The starting design is a 67-residue helical minibinder, modelled against the CRISPR system Cms protein Csm2 from Chromatiaceae.

Target sequence: MDLSRVRFGANLEAQLFNEVAQRCAKTISESNQRCNKPSQLRRFYDELLMWVAKVEQAPERFAEYRPFILMLNAKAAYAKGRDLVDANFVALLNHCLRQAEDAKTLGQVKLFLEAFLGFYKAERPREN

Starting binder sequence: SKEEAVRELQRAAVEDVESLGEFLVRFFRAFVEDIDDEDEPFKYFDPDKLLRGWKAYKSGKLDEFLQ

Backbone model:
């Protein structure tokens, strides 16, 4: 799966939250029909929202929070071990989270995953 | 420390996702009766214990650890 256009930081590609997110959603929706149900992927976004809220309240504590934010990678590995998600979703999540280095980039990751899930639901519209 | 254990588990999730996934499934199944919320099993375990279990898994000694 090509993640080279999924980049966060100072200079965002204009299509990051549109074409880039849409292509990731299409790729993952086609990679394994037996897993990656929209409800399963949404759980990771919902947990990320909780961390976004914590960081917004205390952005100076980001370095303290970061190990626990990155723990979402282990939770995704567990979901993969249960055949609930596949390697493509785990790789996307890992690629996004490793770029969350402060409150700003964490916020960009949140916006990207929100856009991704919107396109993803359109790809698998009759699934929960 | 707790933070160091979390960092090592996160590194394993990036470097060896398949093995970590298999370990976590076996680990949490061993404690299924102690987990009230099966959707959030991580909140029931100290990261240090998870890391020790992971190291035992990698050395082929997970069954001994789980006893």
């Amino acid at each position: 799966m090509d993640l080279s256009r999924v980049r966060f930081g100072a200079n965002l590609e204009a299509q990051l939250f549109n074409e880039v997110a849409q292509r990731c959603a299409k790729t993952i929706s086609e990679s394994n029909q037996r897993c990656n149900k929209p409800s399963q992927l949404r759980r990771f976004y919902d947990e990320l929202l909780m961390w976004v809220a914590k960081v917004e309240q205390a952005p100076e504590r980001f370095a303290e929070y970061r190990p626990f934010i990155l723990m979402l990678n282990a939770k995704a590995a567990y979901a993969k071990g249960r055949d609930l998600v596949d390697a493509n979703f785990v790789a996307l999540l890992n690629h996004c989270l490793r770029q969350a280095e402060d409150a700003k980039t964490l916020g960009q990751v949140k916006l990207f995953l929100e856009a991704f899930l919107g396109f993803y639901k359109a790809e698998r519209p009759r699934e929960n | 420390s707790k933070e160091e254990a979390v960092r090592e588990l996160q590194r394993a999730a990036v470097e060896d996702v398949e093995s970590l996934g298999e370990f976590l499934v076996r680990f949490f199944r061993a404690f299924v009766e102690d987990i009230d919320d099966e959707d959030e099993p991580f909140k029931y375990f100290d990261p240090d214990k998870l890391l020790r279990g992971w190291k035992a898994y990698k050395s082929g000694k997970l069954d001994e650890f789980l006893q």

Binder helix 1 lays V6, L9, Q10 and A13 across target P67, L70, M71 and N73. Helix 2 gathers L24, V25 and F28 around target Y78, while its E18 forms a salt bridge with target K80. From helix 3, P41 and F42 also meet target Y78, and D39 pairs with target R43. All structures and outcomes here are computed predictions, so real binding may differ.

The first mutant, G21Y in helix 2, scores far below the starting design. The glycine only grazes target A77, Y78 and G81, and with tyrosine no reliable binding mode is found. A large ring probably cannot fit where the helices pass so closely.

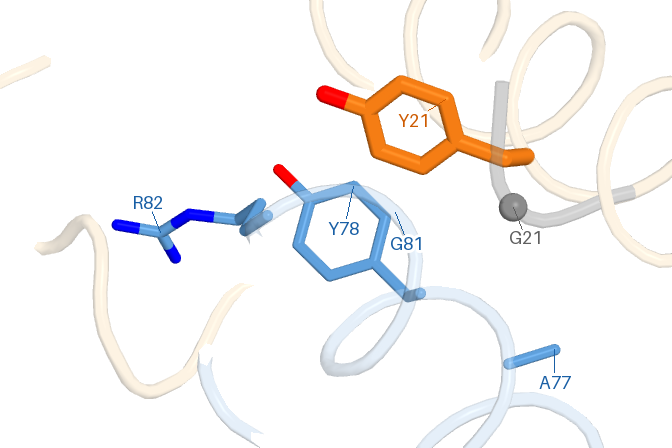
G21Y beside target A77, Y78 and G81, with the old side chain gray, the new one orange and target residues blue. Here and below, any dashes link polar atoms that lie close in one sampled model; the text counts only contacts that most of the models share.

V25E, one turn along, is predicted to weaken binding greatly. Valine rests against target Y78 and G81, whereas the glutamate mutant cannot be placed with confidence. Burying a charge in this nonpolar contact is a likely cost.

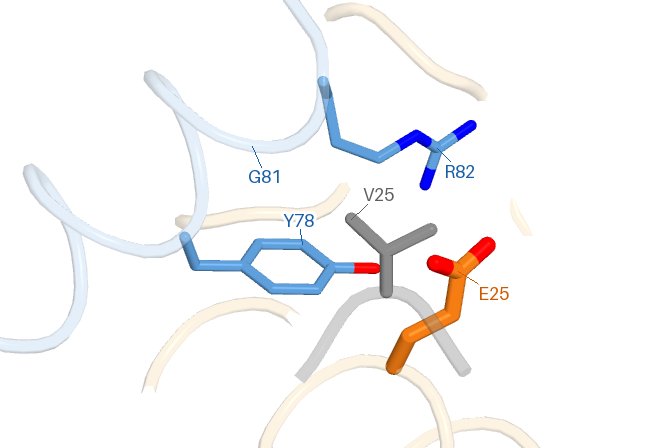
V25E near target Y78, G81 and R82.

Together, E18K, L24Y and P41L are far inferior by the score. The mutations alter two contacts with target Y78 and turn the partner of target K80 into a like charge. Repulsion is plausible, but there is no dependable structure to check.

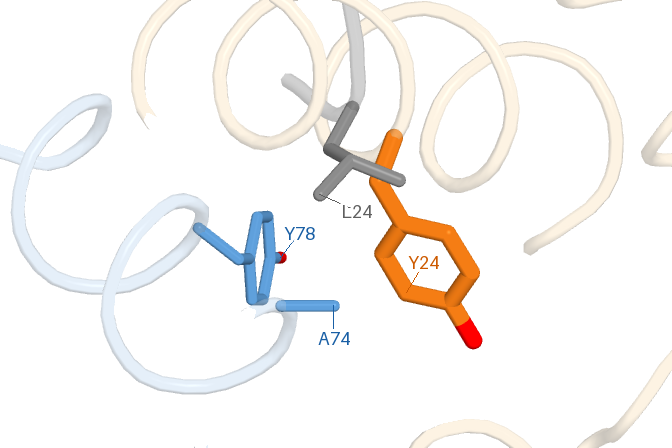
L24Y, overlaid on the earlier pose, with target A74 and Y78.

L24R alone is predicted to destabilize the complex severely. Leucine lies against the ring of target Y78, and with arginine the binder's position becomes uncertain. The site seems poorly suited to a long, charged side chain.

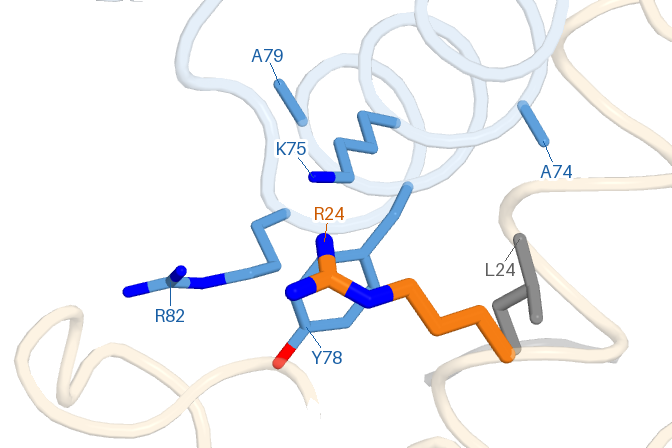
L24R, overlaid on the earlier pose, near target A74, K75 and Y78.

The combination of V6L, F28M and L50Y scores far below the start. Originally V6 touches target P67 and M71, F28 meets target Y78, and L50 in helix 4 brushes target M71. The mutant has no trustworthy placement, and the three effects cannot be separated.

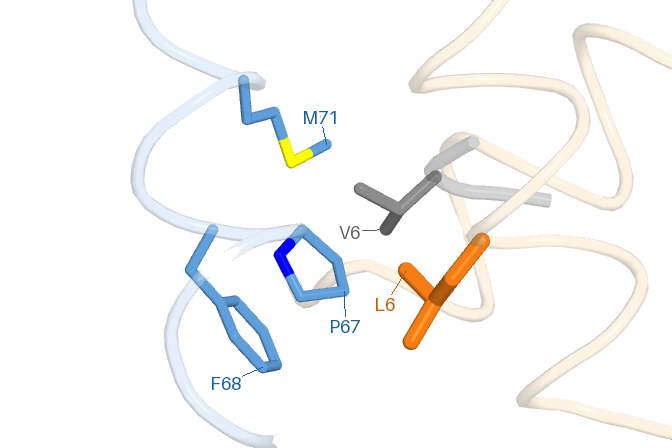
V6L with target P67, F68 and M71.

With F28W in helix 2, predicted binding is much weaker. Phenylalanine sits against target Y78, yet the equally aromatic tryptophan yields no convincing complex. Its larger ring may crowd the cluster around that tyrosine.

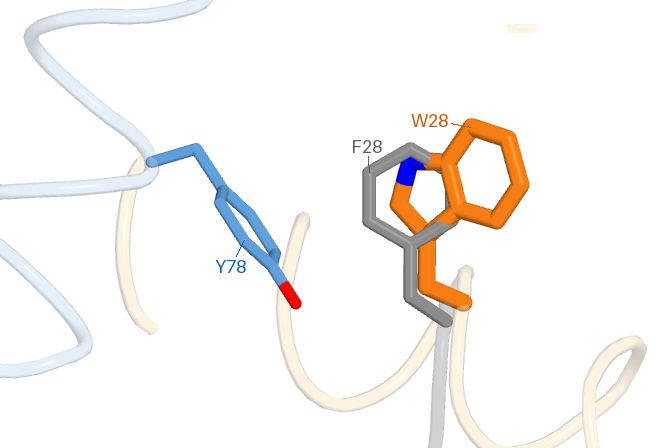
F28W beside target Y78.

A mutant carrying Q10F, L24E and V25I is far inferior by the score. Q10 ordinarily lies on target L70 and N73, and the other two on target Y78, but the new contacts cannot be assigned. Charge at position 24 is one suspect, as with L24R.

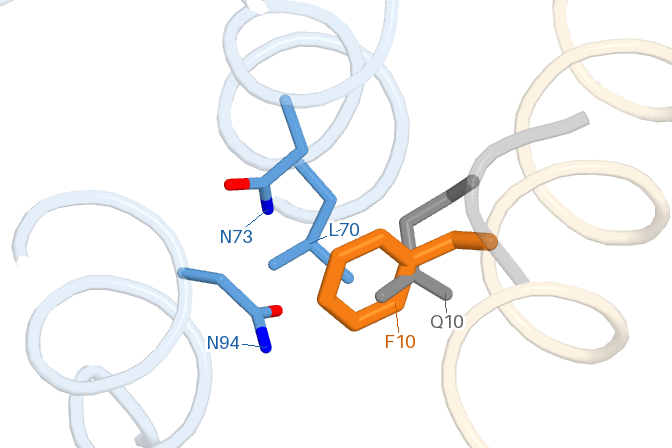
Q10F near target L70, N73 and N94.

E3T, V14Q and G21D are jointly predicted to destabilize the complex greatly. In helix 1, E3 skims target P67 and V14 contacts target N94. The mutant docks unreliably, perhaps because position 21 again gains a side chain near target A77, Y78 and G81, though that change is not isolated.

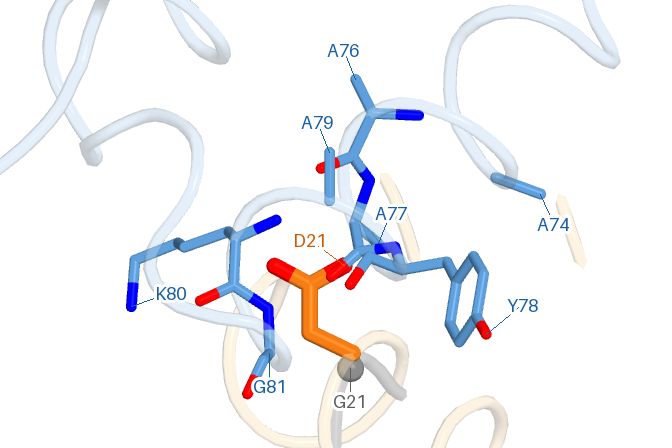
G21D, overlaid on the earlier pose, facing target A77, Y78 and G81.

Combining V6F, Q10H and L24I gives a score far below the start. These mutations reshape both the helix 1 surface on target P67, L70, M71 and N73 and a contact with target Y78. No clear arrangement emerges to show which matters.

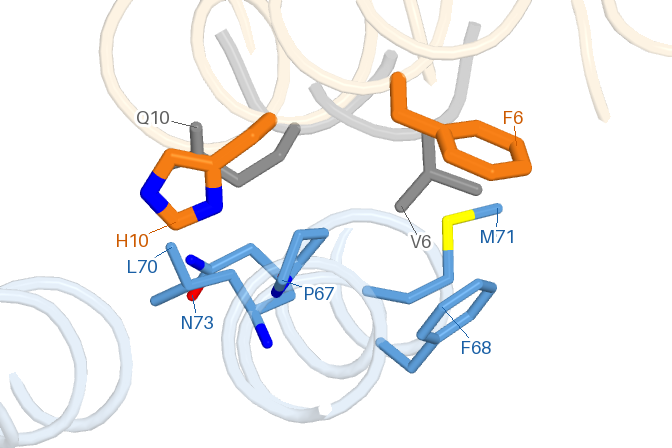
Q10H and V6F, overlaid on the earlier pose, near target P67, L70, M71 and N73.

A13Q, V17M and F28L are predicted to weaken binding sharply. Longer side chains replace those facing target N73, A77, K80 and V90, and a ring is removed beside target Y78. Either crowding or lost packing could contribute, but the modelled complex is too uncertain to tell.

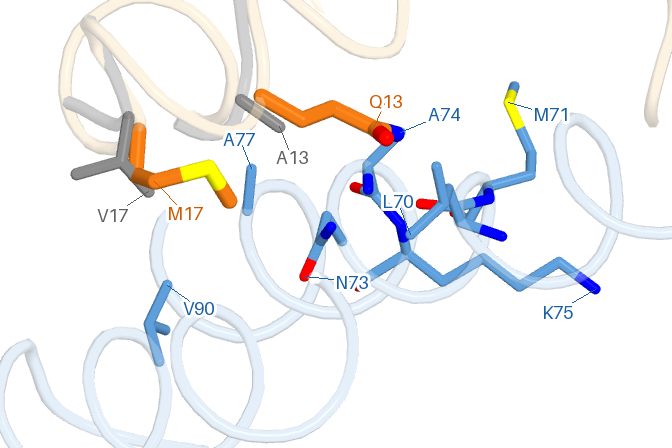
V17M and A13Q, overlaid on the earlier pose, near target N73, A77 and V90.

The mutant with V17A, V25A and E38Q also scores far below the start. The alanines trim side chains that cover target A77, Y78 and their neighbors, while loop residue E38, in marginal contact with target R82, loses its charge. Reduced nonpolar packing may explain why no firm placement is found.

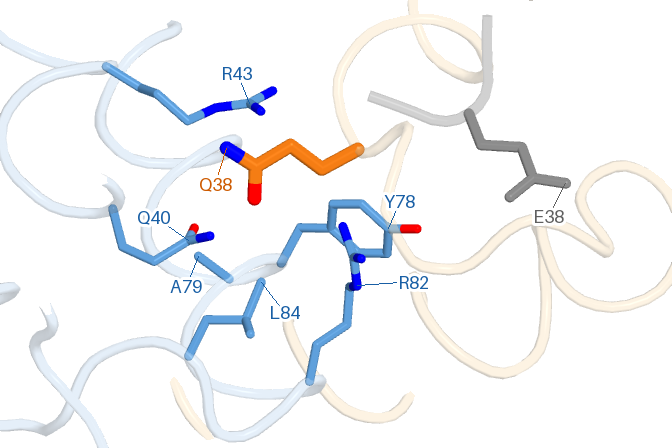
E38Q, overlaid on the earlier pose, near target Q40, R43 and R82.

V6F, L24F and F28V together are inferior by the score. F6 contacts target F68 in place of P67 and keeps target M71. F24 adds target A74, and both it and V28 touch target Y78. Binder D36 and E38 gain backbone hydrogen bonds to target R82 and R43, respectively, but binder F42 leaves target Y78. The rearranged cluster may fit the tyrosine less well despite the new contacts.

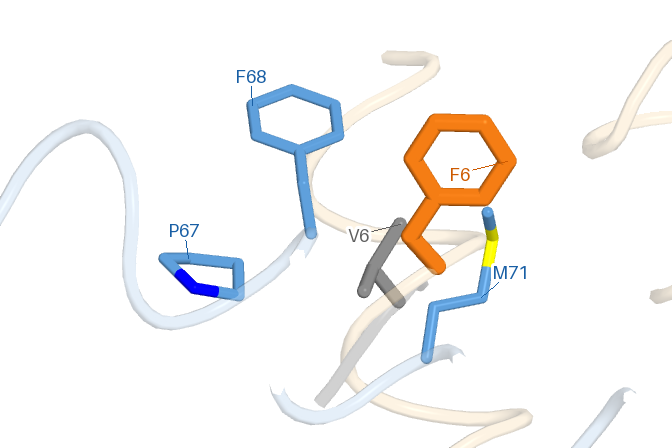
V6F with target P67, F68 and M71.

For Q10Y, V25T and P41W, the prediction is a far less stable complex. Large rings replace side chains on target L70, N73 and Y78, and a hydroxyl enters the contact with target Y78 and G81. Without a credible bound structure, the cause remains open. The starting design is still the current lead.

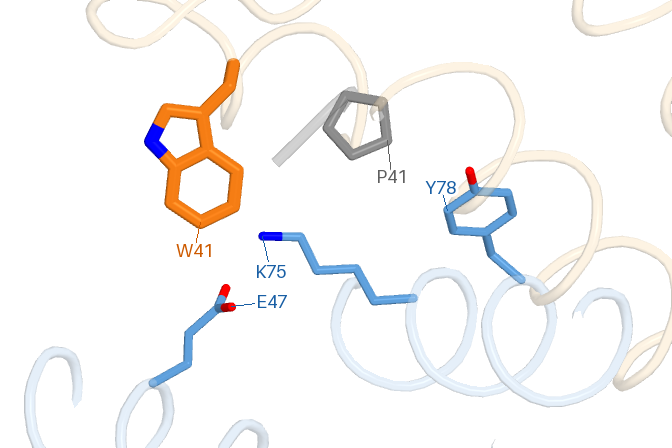
P41W, overlaid on the earlier pose, near target E47, K75 and Y78.

D39F, in helix 3, is predicted to strengthen binding greatly. Aspartate contacts target R43 and forms a salt bridge with it. Phenylalanine gives up that bridge but nestles among target R43, F44, E47 and K75. Although three of these are charged, their side chains have hydrocarbon stems, which together with F44 probably make a good seat for a ring.

Elsewhere, binder Q10, A13 and V14 gain contacts with target M71, A74 and N73, respectively, while binder V17, P41 and F42 lose those with target V90, Y78 and A74. One mutation thus adjusts much of the interface. D39F is carried forward in the current lead.

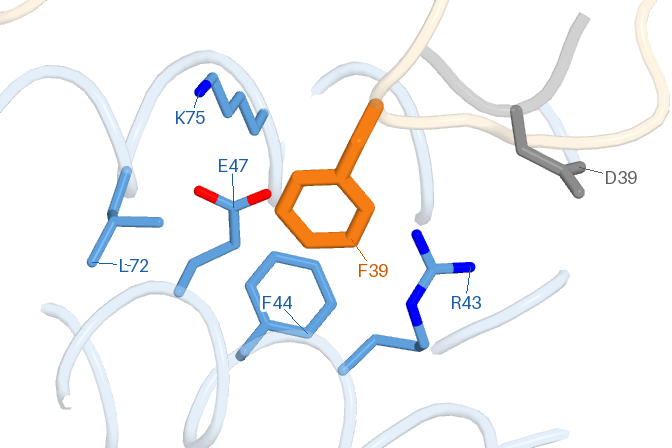
D39F among target R43, F44, E47 and K75, with the old binder overlaid on the new pose.

Adding V17R in helix 2 gives a mutant that scores below the current lead. Arginine keeps valine's contact with target A77 and extends to target V90, but binder L20 comes away from A77. The added reach may not repay that loss in this setting.

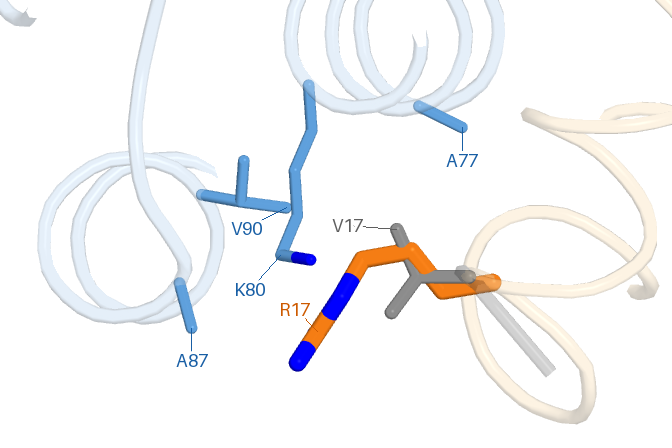
V17R near target A77, K80 and V90.

S1G, Q10I and E38I are predicted to destabilize the complex greatly. Position 1 has no lasting target contact before or after. Q10 lies on target L70 and M71, whereas I10 finds no steady partner. E38 in the current lead hydrogen-bonds to target Q40 and touches target Y78 and L84, while I38 only lies against target Y78 and A79. Binder V6, R7 and V14 also lose target F68, P67 and N73, suggesting that helix 1 loosens.

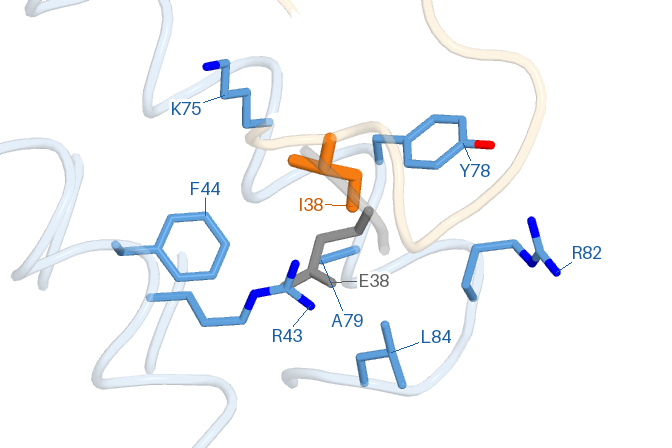
E38I near target Y78, A79 and L84.

S1G and Q10I combined with V17R are far inferior to the current lead by the score. G1 stays free of the target, but I10 now meets target P67, L70 and M71, and R17 meets target A77 and V90. Binder F42 regains target A74, while binder R7 loses target P67 and binder V14 loses target N73 and N94. These mixed changes do not clearly explain so large a drop.

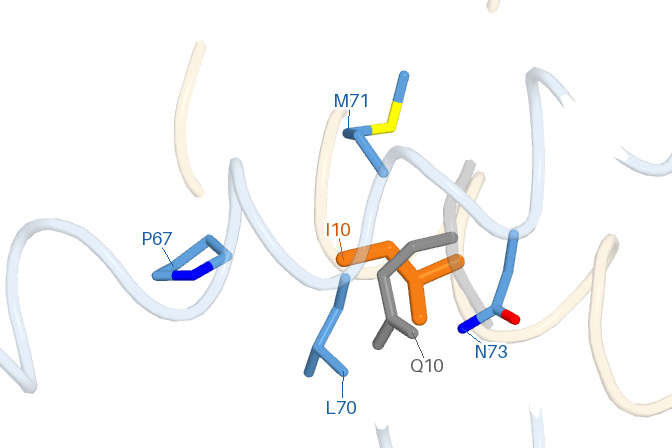
Q10I with target P67, L70 and M71.

V17R, E18D and R29D, all in helix 2, score above the current lead. R17 extends from target A77 to V90 and K80, despite the nearby like charge of that lysine. The shorter D18 preserves the salt bridge to target K80, and position 29 has no persistent contact in either form. Binder V14 loses target N94, and binder L20 loses target A77.

Because V17R alone scores lower, the gain appears to need E18D, R29D or both. Aspartate 18 might offset the neighboring positive charges, or D29 might help by making the binder more negative. All three mutations join D39F in the current lead.

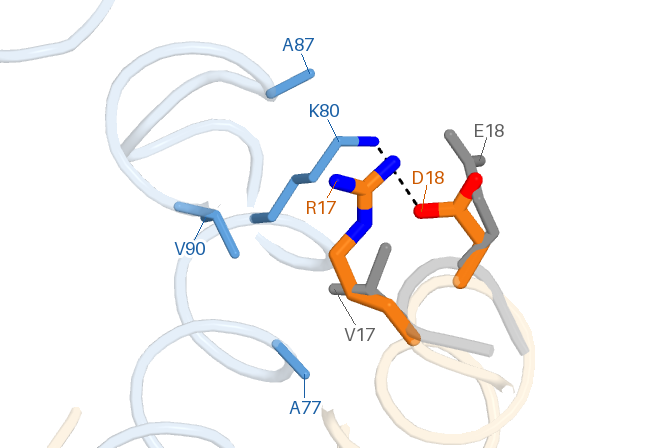
V17R and E18D near target A77, K80 and V90.

With V6I, Q10I and E38I, the score is essentially unchanged. I6 keeps valine's contacts with target P67, F68 and M71, and I10 adds target P67. I38 retains target Y78 but exchanges target L84 and the hydrogen bond to Q40 for packing against target F44 and A79. Binder F39 gains target L72, while binder R7 and V14 lose target P67 and N73. Gains and losses seem to cancel, and these mutations are not kept.

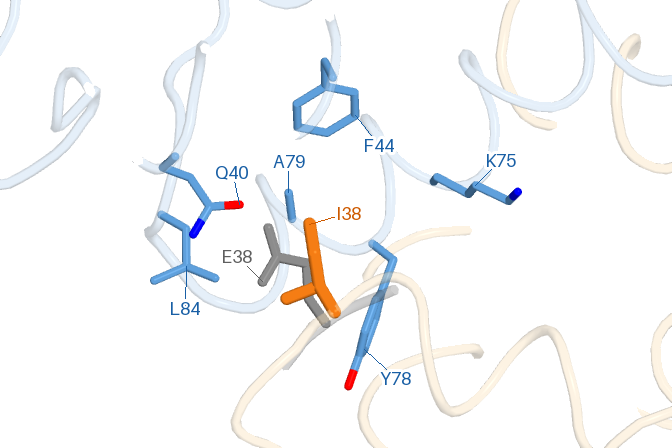
E38I near target Q40, F44, Y78 and A79.

The best design overall carries V17R, E18D, R29D and D39F. It scores far above the start, and its interface is predicted with confidence.

Final binder sequence: SKEEAVRELQRAAVEDRDSLGEFLVRFFDAFVEDIDDEFEPFKYFDPDKLLRGWKAYKSGKLDEFLQ

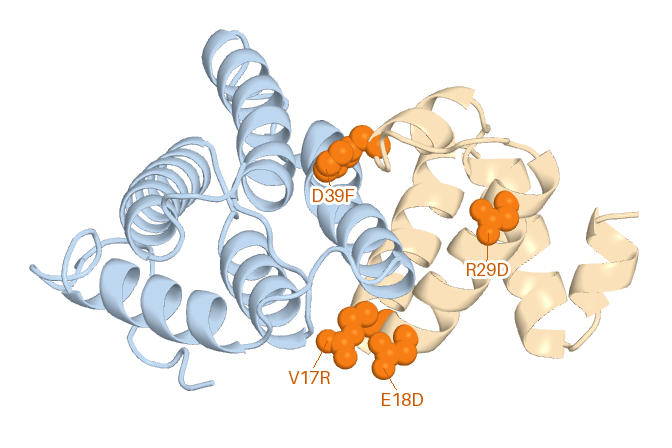
The final complex, with the target pale blue, the binder pale orange and side chains that differ from the start as orange spheres.

Against this target, the predictions most clearly favor phenylalanine at binder position 39, seated among target R43, F44, E47 and K75. They also favor a closely fitted nonpolar cluster around target Y78, supplied by binder L24, V25, F28 and F42, with glycine retained at position 21. Helix 1 covers the patch around target M71 with nonpolar V6 and L9 and with Q10, where isoleucine brings no gain in any combination tried. Near target K80, the favored arrangement keeps an acid at binder position 18, and arginine at 17 scores well only in company with D18 and D29. The changes to avoid, by these predictions, are bulk at binder position 21, charge at 24 or 25, and tryptophan at 28.